Student: The target is a bacterial J domain-containing protein: MASAPIDPLEINALARIMDELDYYQLLNLVPGASTAEVRKAFHASSRDFHPDANRELESPLREQCGRISKRITEAYCVLRDARRRKAYDTKLADSNSLRIQLAEARNSHDEQRRTERSGATAQGRQFHGKAESDLKAGNLAGAIQNIQMALTFEGGNTGFKAMLEELRERQKAES
The starting binder is a nanobody, numbered sequentially along its chain: EVQLVESGGGLVQAGGSLRLSCVASGITFSLFNMAWYRQPPGNERDWVATIRIFGSIYADSVKGRFTVSRDNAKNTLYLQMNSLEPEDTATYYCWDRFDNIWGQGTLVTVSS

Here is the predicted structure of the unmutated complex.
Amino acid sequence: MASAPIDPLEINALARIMDELDYYQLLNLVPGASTAEVRKAFHASSRDFHPDANRELESPLREQCGRISKRITEAYCVLRDARRRKAYDTKLADSNSLRIQLAEARNSHDEQRRTERSGATAQGRQFHGKAESDLKAGNLAGAIQNIQMALTFEGGNTGFKAMLEELRERQKAES
Amino acid sequence: EVQLVESGGGLVQAGGSLRLSCVASGITFSLFNMAWYRQPPGNERDWVATIRIFGSIYADSVKGRFTVSRDNAKNTLYLQMNSLEPEDTATYYCWDRFDNIWGQGTLVTVSS
């Protein structure tokens, strides 16, 4: 039996909302679909929007079929690959929890600032702590040596770099 | 192999109601992309309704009168037809778009 063409109403409905659909919804799948189910859904959806099945449609509808087909292909490329799907599923969960997402972004920012101030590694934190103790004791030379050591473990730490530069300026002024 | 069997057709008076069933066998109903079509006597097959994961859509001629639903436990698609009109007289088919499989059809006759 020959495949019936997809109704113009369905084409328009999908085109209007396709940017709001997640990739599972776009392929008409539930989350957790197997790779085989994803492939089968992709092939079925591709047949629905194929130019040969829709050649009698007016130009605006044919263009919408093309846009839907492109979105379906994007969904397939992501969901067929376990690594890409895992990343996508994480993003999807975060989008559905916008208020929680904002709180998580703030917490990550606060942790980044703490790491920049005192270090991201155990060794960086240890030597930064020693440098702070040296400064409280008035030992400027010891503080410089310890922050230099912290930088050997965290060469990109901008907080440590700023601290070293400040301490060197103080040392130069005292000499 | 997927097989689709429609049932529930029959003779009904105008204004009446009828529920059609489409039982799928051969695979689990894990995918949403099933449709109802109908073929009036002497005419081409017309789209009636489609069920997808995000919802159902209907042809204008049946919107508000027909409802598609599914029972995953029974692998069955339903078409609830209310306020039937003589123009609804047709053989009704279910269609599995993923496998491109049609059922055999069930005849609905609406008398005035």

Tutor: Every structure and outcome here is a computed prediction, with no assay behind it.

Student: In the first step, how does the T50L variant bind compared with the starting design, our reference?

Tutor: It is predicted to bind more weakly, so we drop it. Thr50, in the binder's CDR2, rests against the target's Glu10. With leucine there is no reliable pose to inspect, but a larger, purely hydrophobic side chain may sit poorly beside that carboxylate.

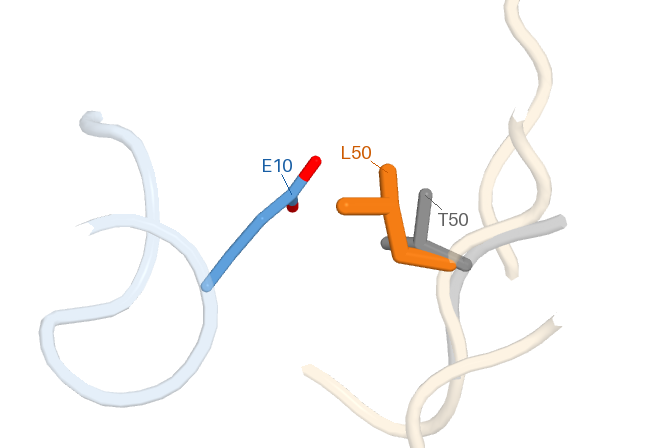
T50L laid onto the earlier pose near Glu10, with the old side chain gray, the new one orange and target residues blue. Here and below, any dashes link polar atoms that lie close in one sampled model; the text goes by what most predictions agree on, which may be fewer bonds.

Student: Is N33D/R97L an upgrade over the reference?

Tutor: No, it's a predicted downgrade, and is discarded. Asn33 in CDR1 only grazes the target's Asn28, but Arg97 in CDR3 forms a salt bridge with target Glu10, hydrogen-bonds through backbone to Arg47 and lies against Asp48. The variant's placement is uncertain. Removing a positive charge and adding a negative one near acidic residues could hurt, though neither mutation is tested alone.

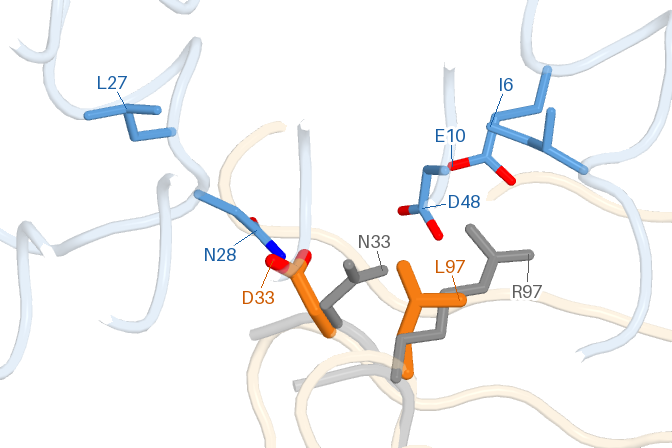
N33D/R97L laid onto the earlier pose, with target Ile6, Glu10, Asn28 and Asp48.

Student: Does N33K/D99Y make the binder less effective?

Tutor: Yes, less effective in the prediction, so the reference stands. Tyrosine cannot keep the salt bridge between CDR3's Asp99 and the target's Lys40. Without a dependable pose, that loss cannot be separated from the effect of lysine at binder position 33.

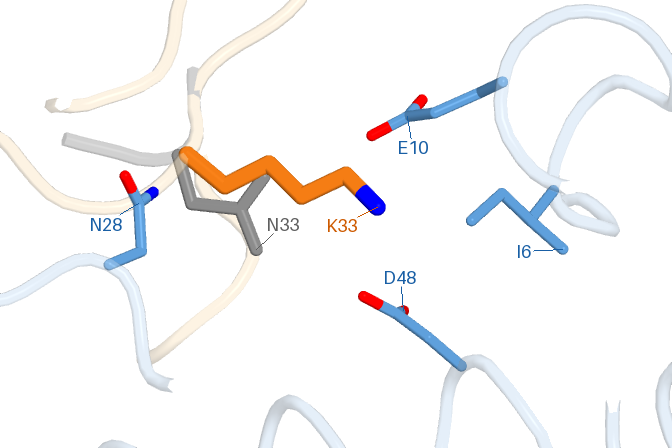
N33K laid onto the earlier pose, near target Glu10 and Asn28.

Student: How does F54R/I57L compare with the reference?

Tutor: It is predicted to bind far more tightly and becomes the reference. Both positions are in CDR2. Phe54 covered the target's hydrophobic Leu14, Ile17 and Leu21, while Ile57 lay against Glu10. Now the pose shifts: Arg54 lies along target Gln25, and Leu57 covers Ala13, Leu14 and Ile17, plausibly better company for an aliphatic side chain.

Binder Arg52 also gains a hydrogen bond to the target's Gln25 backbone, and binder Asp60 a salt bridge to target Arg16. Against that, binder Lys63 comes near the same positive charge and Asp99 loses its salt bridge. Neither mutation can be credited alone.

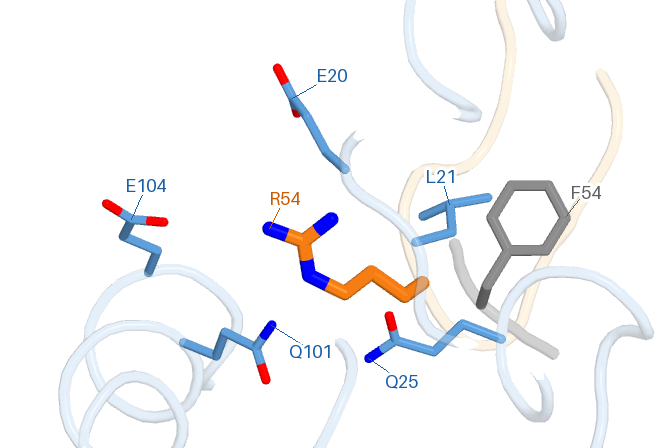
F54R, with the old binder laid onto the new pose, near target Leu21 and Gln25.

Student: Is F98S an upgrade?

Tutor: No, it's a predicted sideways move, so Phe98 stays. This CDR3 ring leans on the target's Lys40 and Ala44. Serine finds no lasting contact and the pose shifts, which suggests that the ring's packing contributes little.

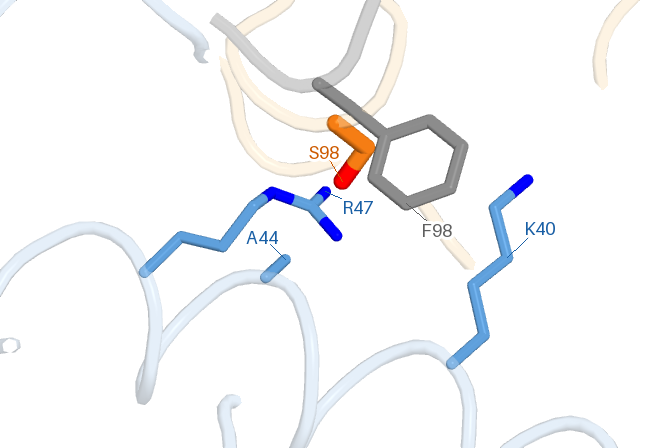
F98S beside target Lys40, Ala44 and Arg47.

Student: Does L57K/N100P make the binder less effective?

Tutor: Yes, far less effective as modelled, and we discard it. The binder's Leu57 sat on a hydrophobic patch, and Asn100 in CDR3 hydrogen-bonded to the target's Met1 backbone. No convincing pose emerges. Burying lysine's charge could be costly, and proline could distort the loop, but this pair cannot tell us which matters.

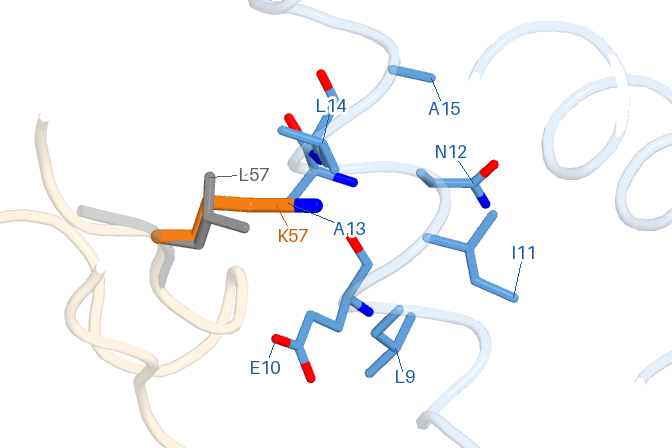
L57K laid onto the earlier pose, near target Glu10, Ala13 and Leu14.

Student: How does N100G alone compare with the reference?

Tutor: It is expected to bind about as well, so we keep Asn100. Glycine loses the bond to target Met1, and binder Arg97 leaves target Ile6. That bond seems dispensable, so its loss alone is unlikely to explain the previous step.

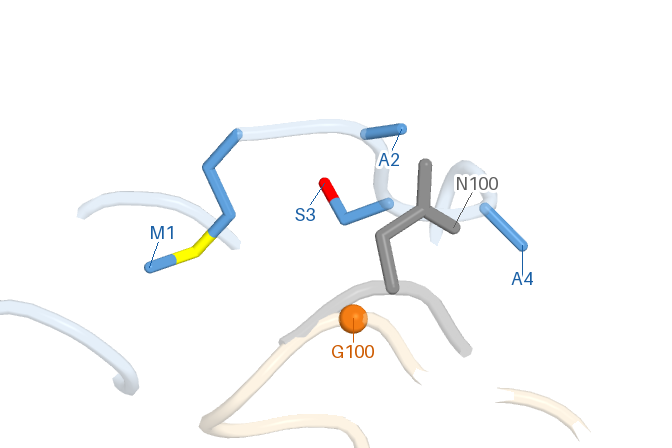
N100G beside target Met1, Ala2, Ser3 and Ala4.

Student: Is G55L an upgrade?

Tutor: Yes, a large predicted upgrade, and it becomes the reference. Gly55 in CDR2 hardly reached the target's Ile17, whereas leucine settles against Leu21. The pose shifts, giving binder Arg54 a salt bridge to target Asp22 and a backbone hydrogen bond with Gln25. Some contacts go, including binder Arg52's bond to Gln25 and Ile53's packing against target Val30. The gain probably combines extra hydrophobic cover with a better-placed arginine.

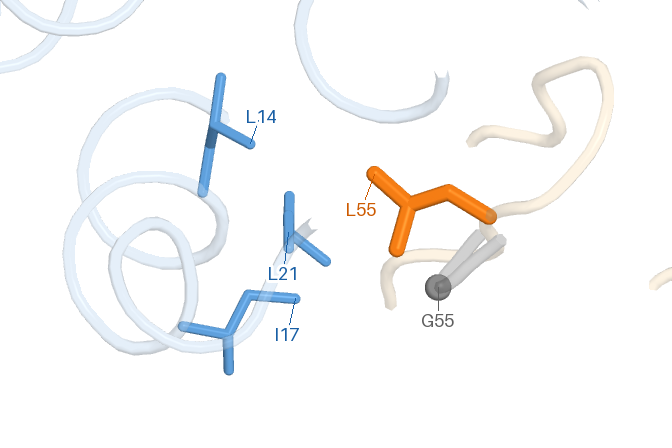
G55L beside target Leu14, Ile17 and Leu21.

Student: Does R52F make the binder less effective?

Tutor: Yes, it is predicted to be far less effective, so Arg52 stays. This CDR2 arginine hydrogen-bonds to the target's Leu26 backbone and lies against Asn28. Phenylalanine keeps the Asn28 contact but has no donor for the backbone, and binder Arg97 loses its bond to target Ala4's backbone. Bulk alone apparently cannot replace the polar contact.

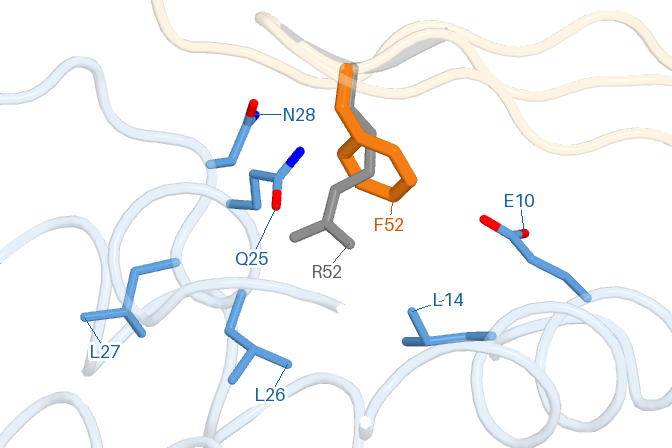
R52F beside target Gln25, Leu26, Leu27 and Asn28.

Student: How does F98T compare with the reference?

Tutor: It is predicted to bind about the same and is not kept. By now the binder's Phe98 has no consistent partner, and threonine only brushes target Met1 and Ala2. Binder Ile53 regains target Val30, with no evident benefit.

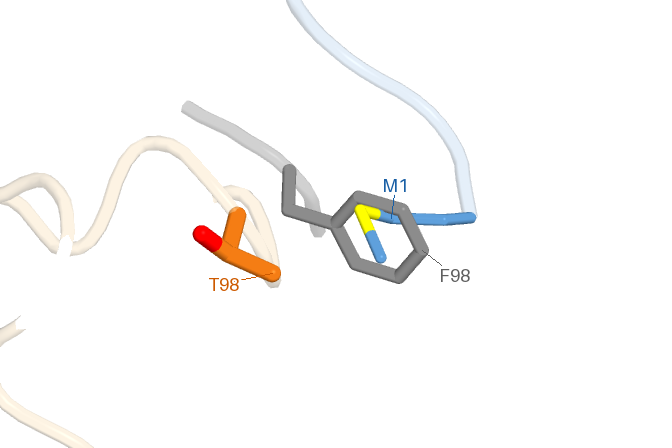
F98T near target Met1.

Student: Is F32N an upgrade?

Tutor: No, a computed sideways move, so Phe32 remains. Either residue at this CDR1 position makes a backbone hydrogen bond with the target's Asn28, which probably explains why the side chain matters little. Binder Ile53 again picks up target Val30.

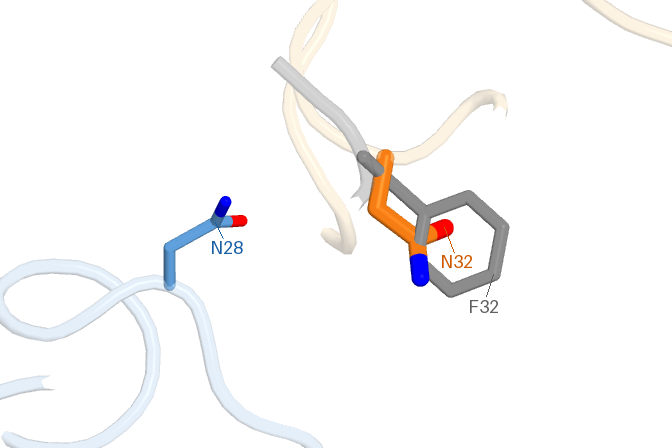
F32N beside target Asn28.

Student: Does F98V make the binder less effective?

Tutor: No, it is about equally effective in the prediction, and the reference holds. The binder's Phe98 has no regular contact to lose, and valine merely skims target Met1 and Ser3.

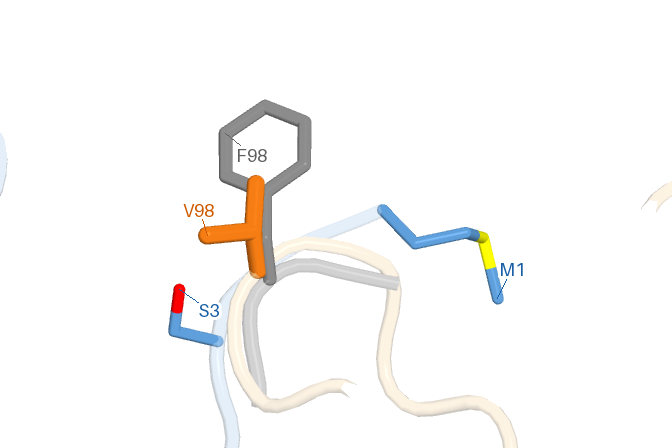
F98V near target Met1 and Ser3.

Student: How does R52G compare with the reference?

Tutor: It is predicted to bind more weakly, so we drop it. Glycine loses the bond to the target's Leu26 backbone and scarcely reaches Asn28. The binder's Thr50, Ile53 and Leu57 lose packing on target Glu10, Leu29 and Ile17, respectively. New contacts from binder Ser30 to target Asn28, and from Phe32 to Ile6 and Glu10, don't compensate. Both a small and a bulky replacement fare worse, which points to arginine's hydrogen bonding.

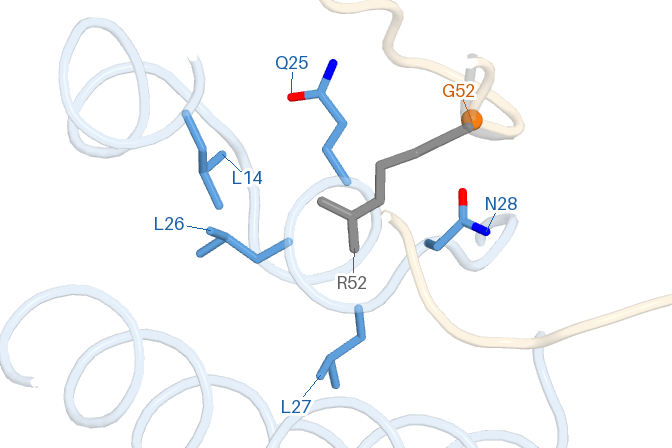
R52G beside target Gln25, Leu26, Leu27 and Asn28.

Student: Is N33Y an upgrade?

Tutor: Yes, it's a predicted upgrade and becomes the reference. Where the binder's Asn33 only grazed target Asn28, tyrosine reaches Glu10, packing against it and forming a hydrogen bond. Binder Arg52 recovers its bond to the target's Gln25 backbone, and Ile53 its contact with Val30. A long, neutral donor seems to suit this spot. Aspartate and lysine were tried only alongside other mutations, so the comparison with them is loose.

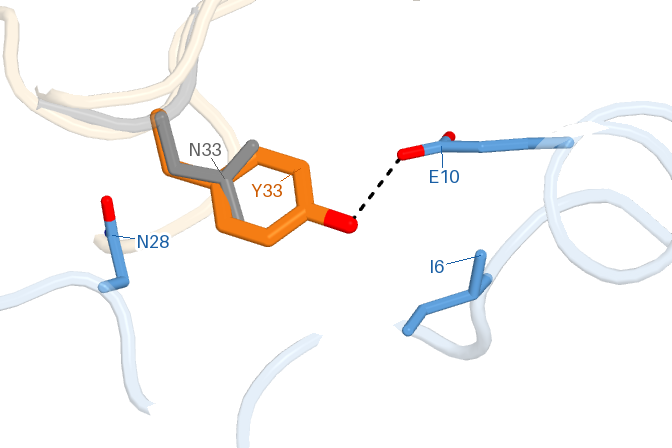
N33Y, with the old binder laid onto the new pose, near target Ile6, Glu10 and Asn28.

Student: On this reference, does F98T make the binder less effective?

Tutor: No, it is predicted to be about equally effective, so Phe98 stays. The ring only brushes the target's Ser3 and Asn28, and threonine holds no lasting contact, so little seems at stake.

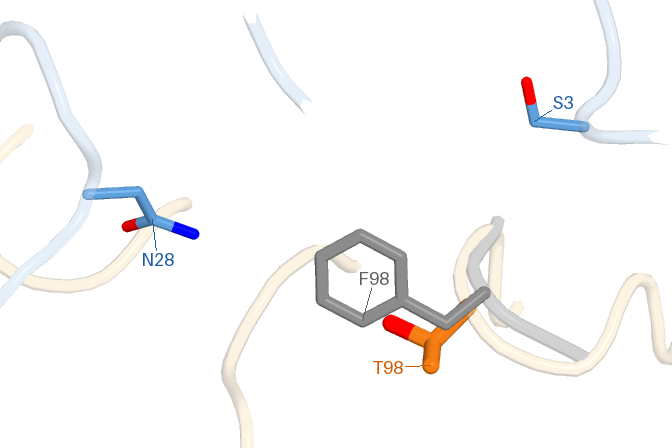
F98T near target Ser3 and Asn28.

Student: Which design is best overall?

Tutor: The one carrying N33Y/F54R/G55L/I57L, which has a confidently modelled interface and is predicted to bind far better than the start: EVQLVESGGGLVQAGGSLRLSCVASGITFSLFYMAWYRQPPGNERDWVATIRIRLSLYADSVKGRFTVSRDNAKNTLYLQMNSLEPEDTATYYCWDRFDNIWGQGTLVTVSS

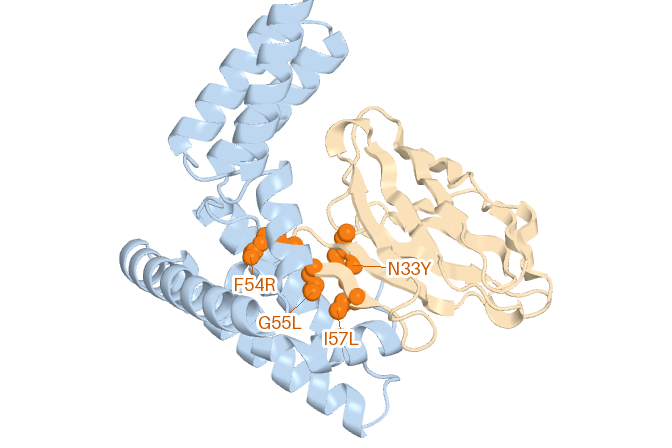
The final complex, with the target pale blue, the binder pale orange and side chains that differ from the start as orange spheres.

Student: What does this target want from a binder?

Tutor: The predictions favor an interface centered on CDR2. Leucines at binder positions 55 and 57 cover the target's helical patch of Ala13, Leu14 and Ile17, together with Leu21. Beside them, binder Arg54 pairs with target Asp22, Arg52 donates hydrogen bonds to the Gln25 and Leu26 backbone, and Ile53 lies along Asn28, Leu29 and Val30.

Around the target's Glu10, they favor neutral hydroxyl donors, binder Tyr33 and Thr50, with framework Trp47 packed alongside. Binder Asp60 and Arg97 add salt bridges to target Arg16 and Asp48, though neither is tested alone.

They argue against replacing binder Arg52 or putting leucine at 50 and, less firmly because those mutations came in pairs, against a charge at 33 or 57. The substitutions tried singly at binder positions 32, 98 and 100 make little predicted difference.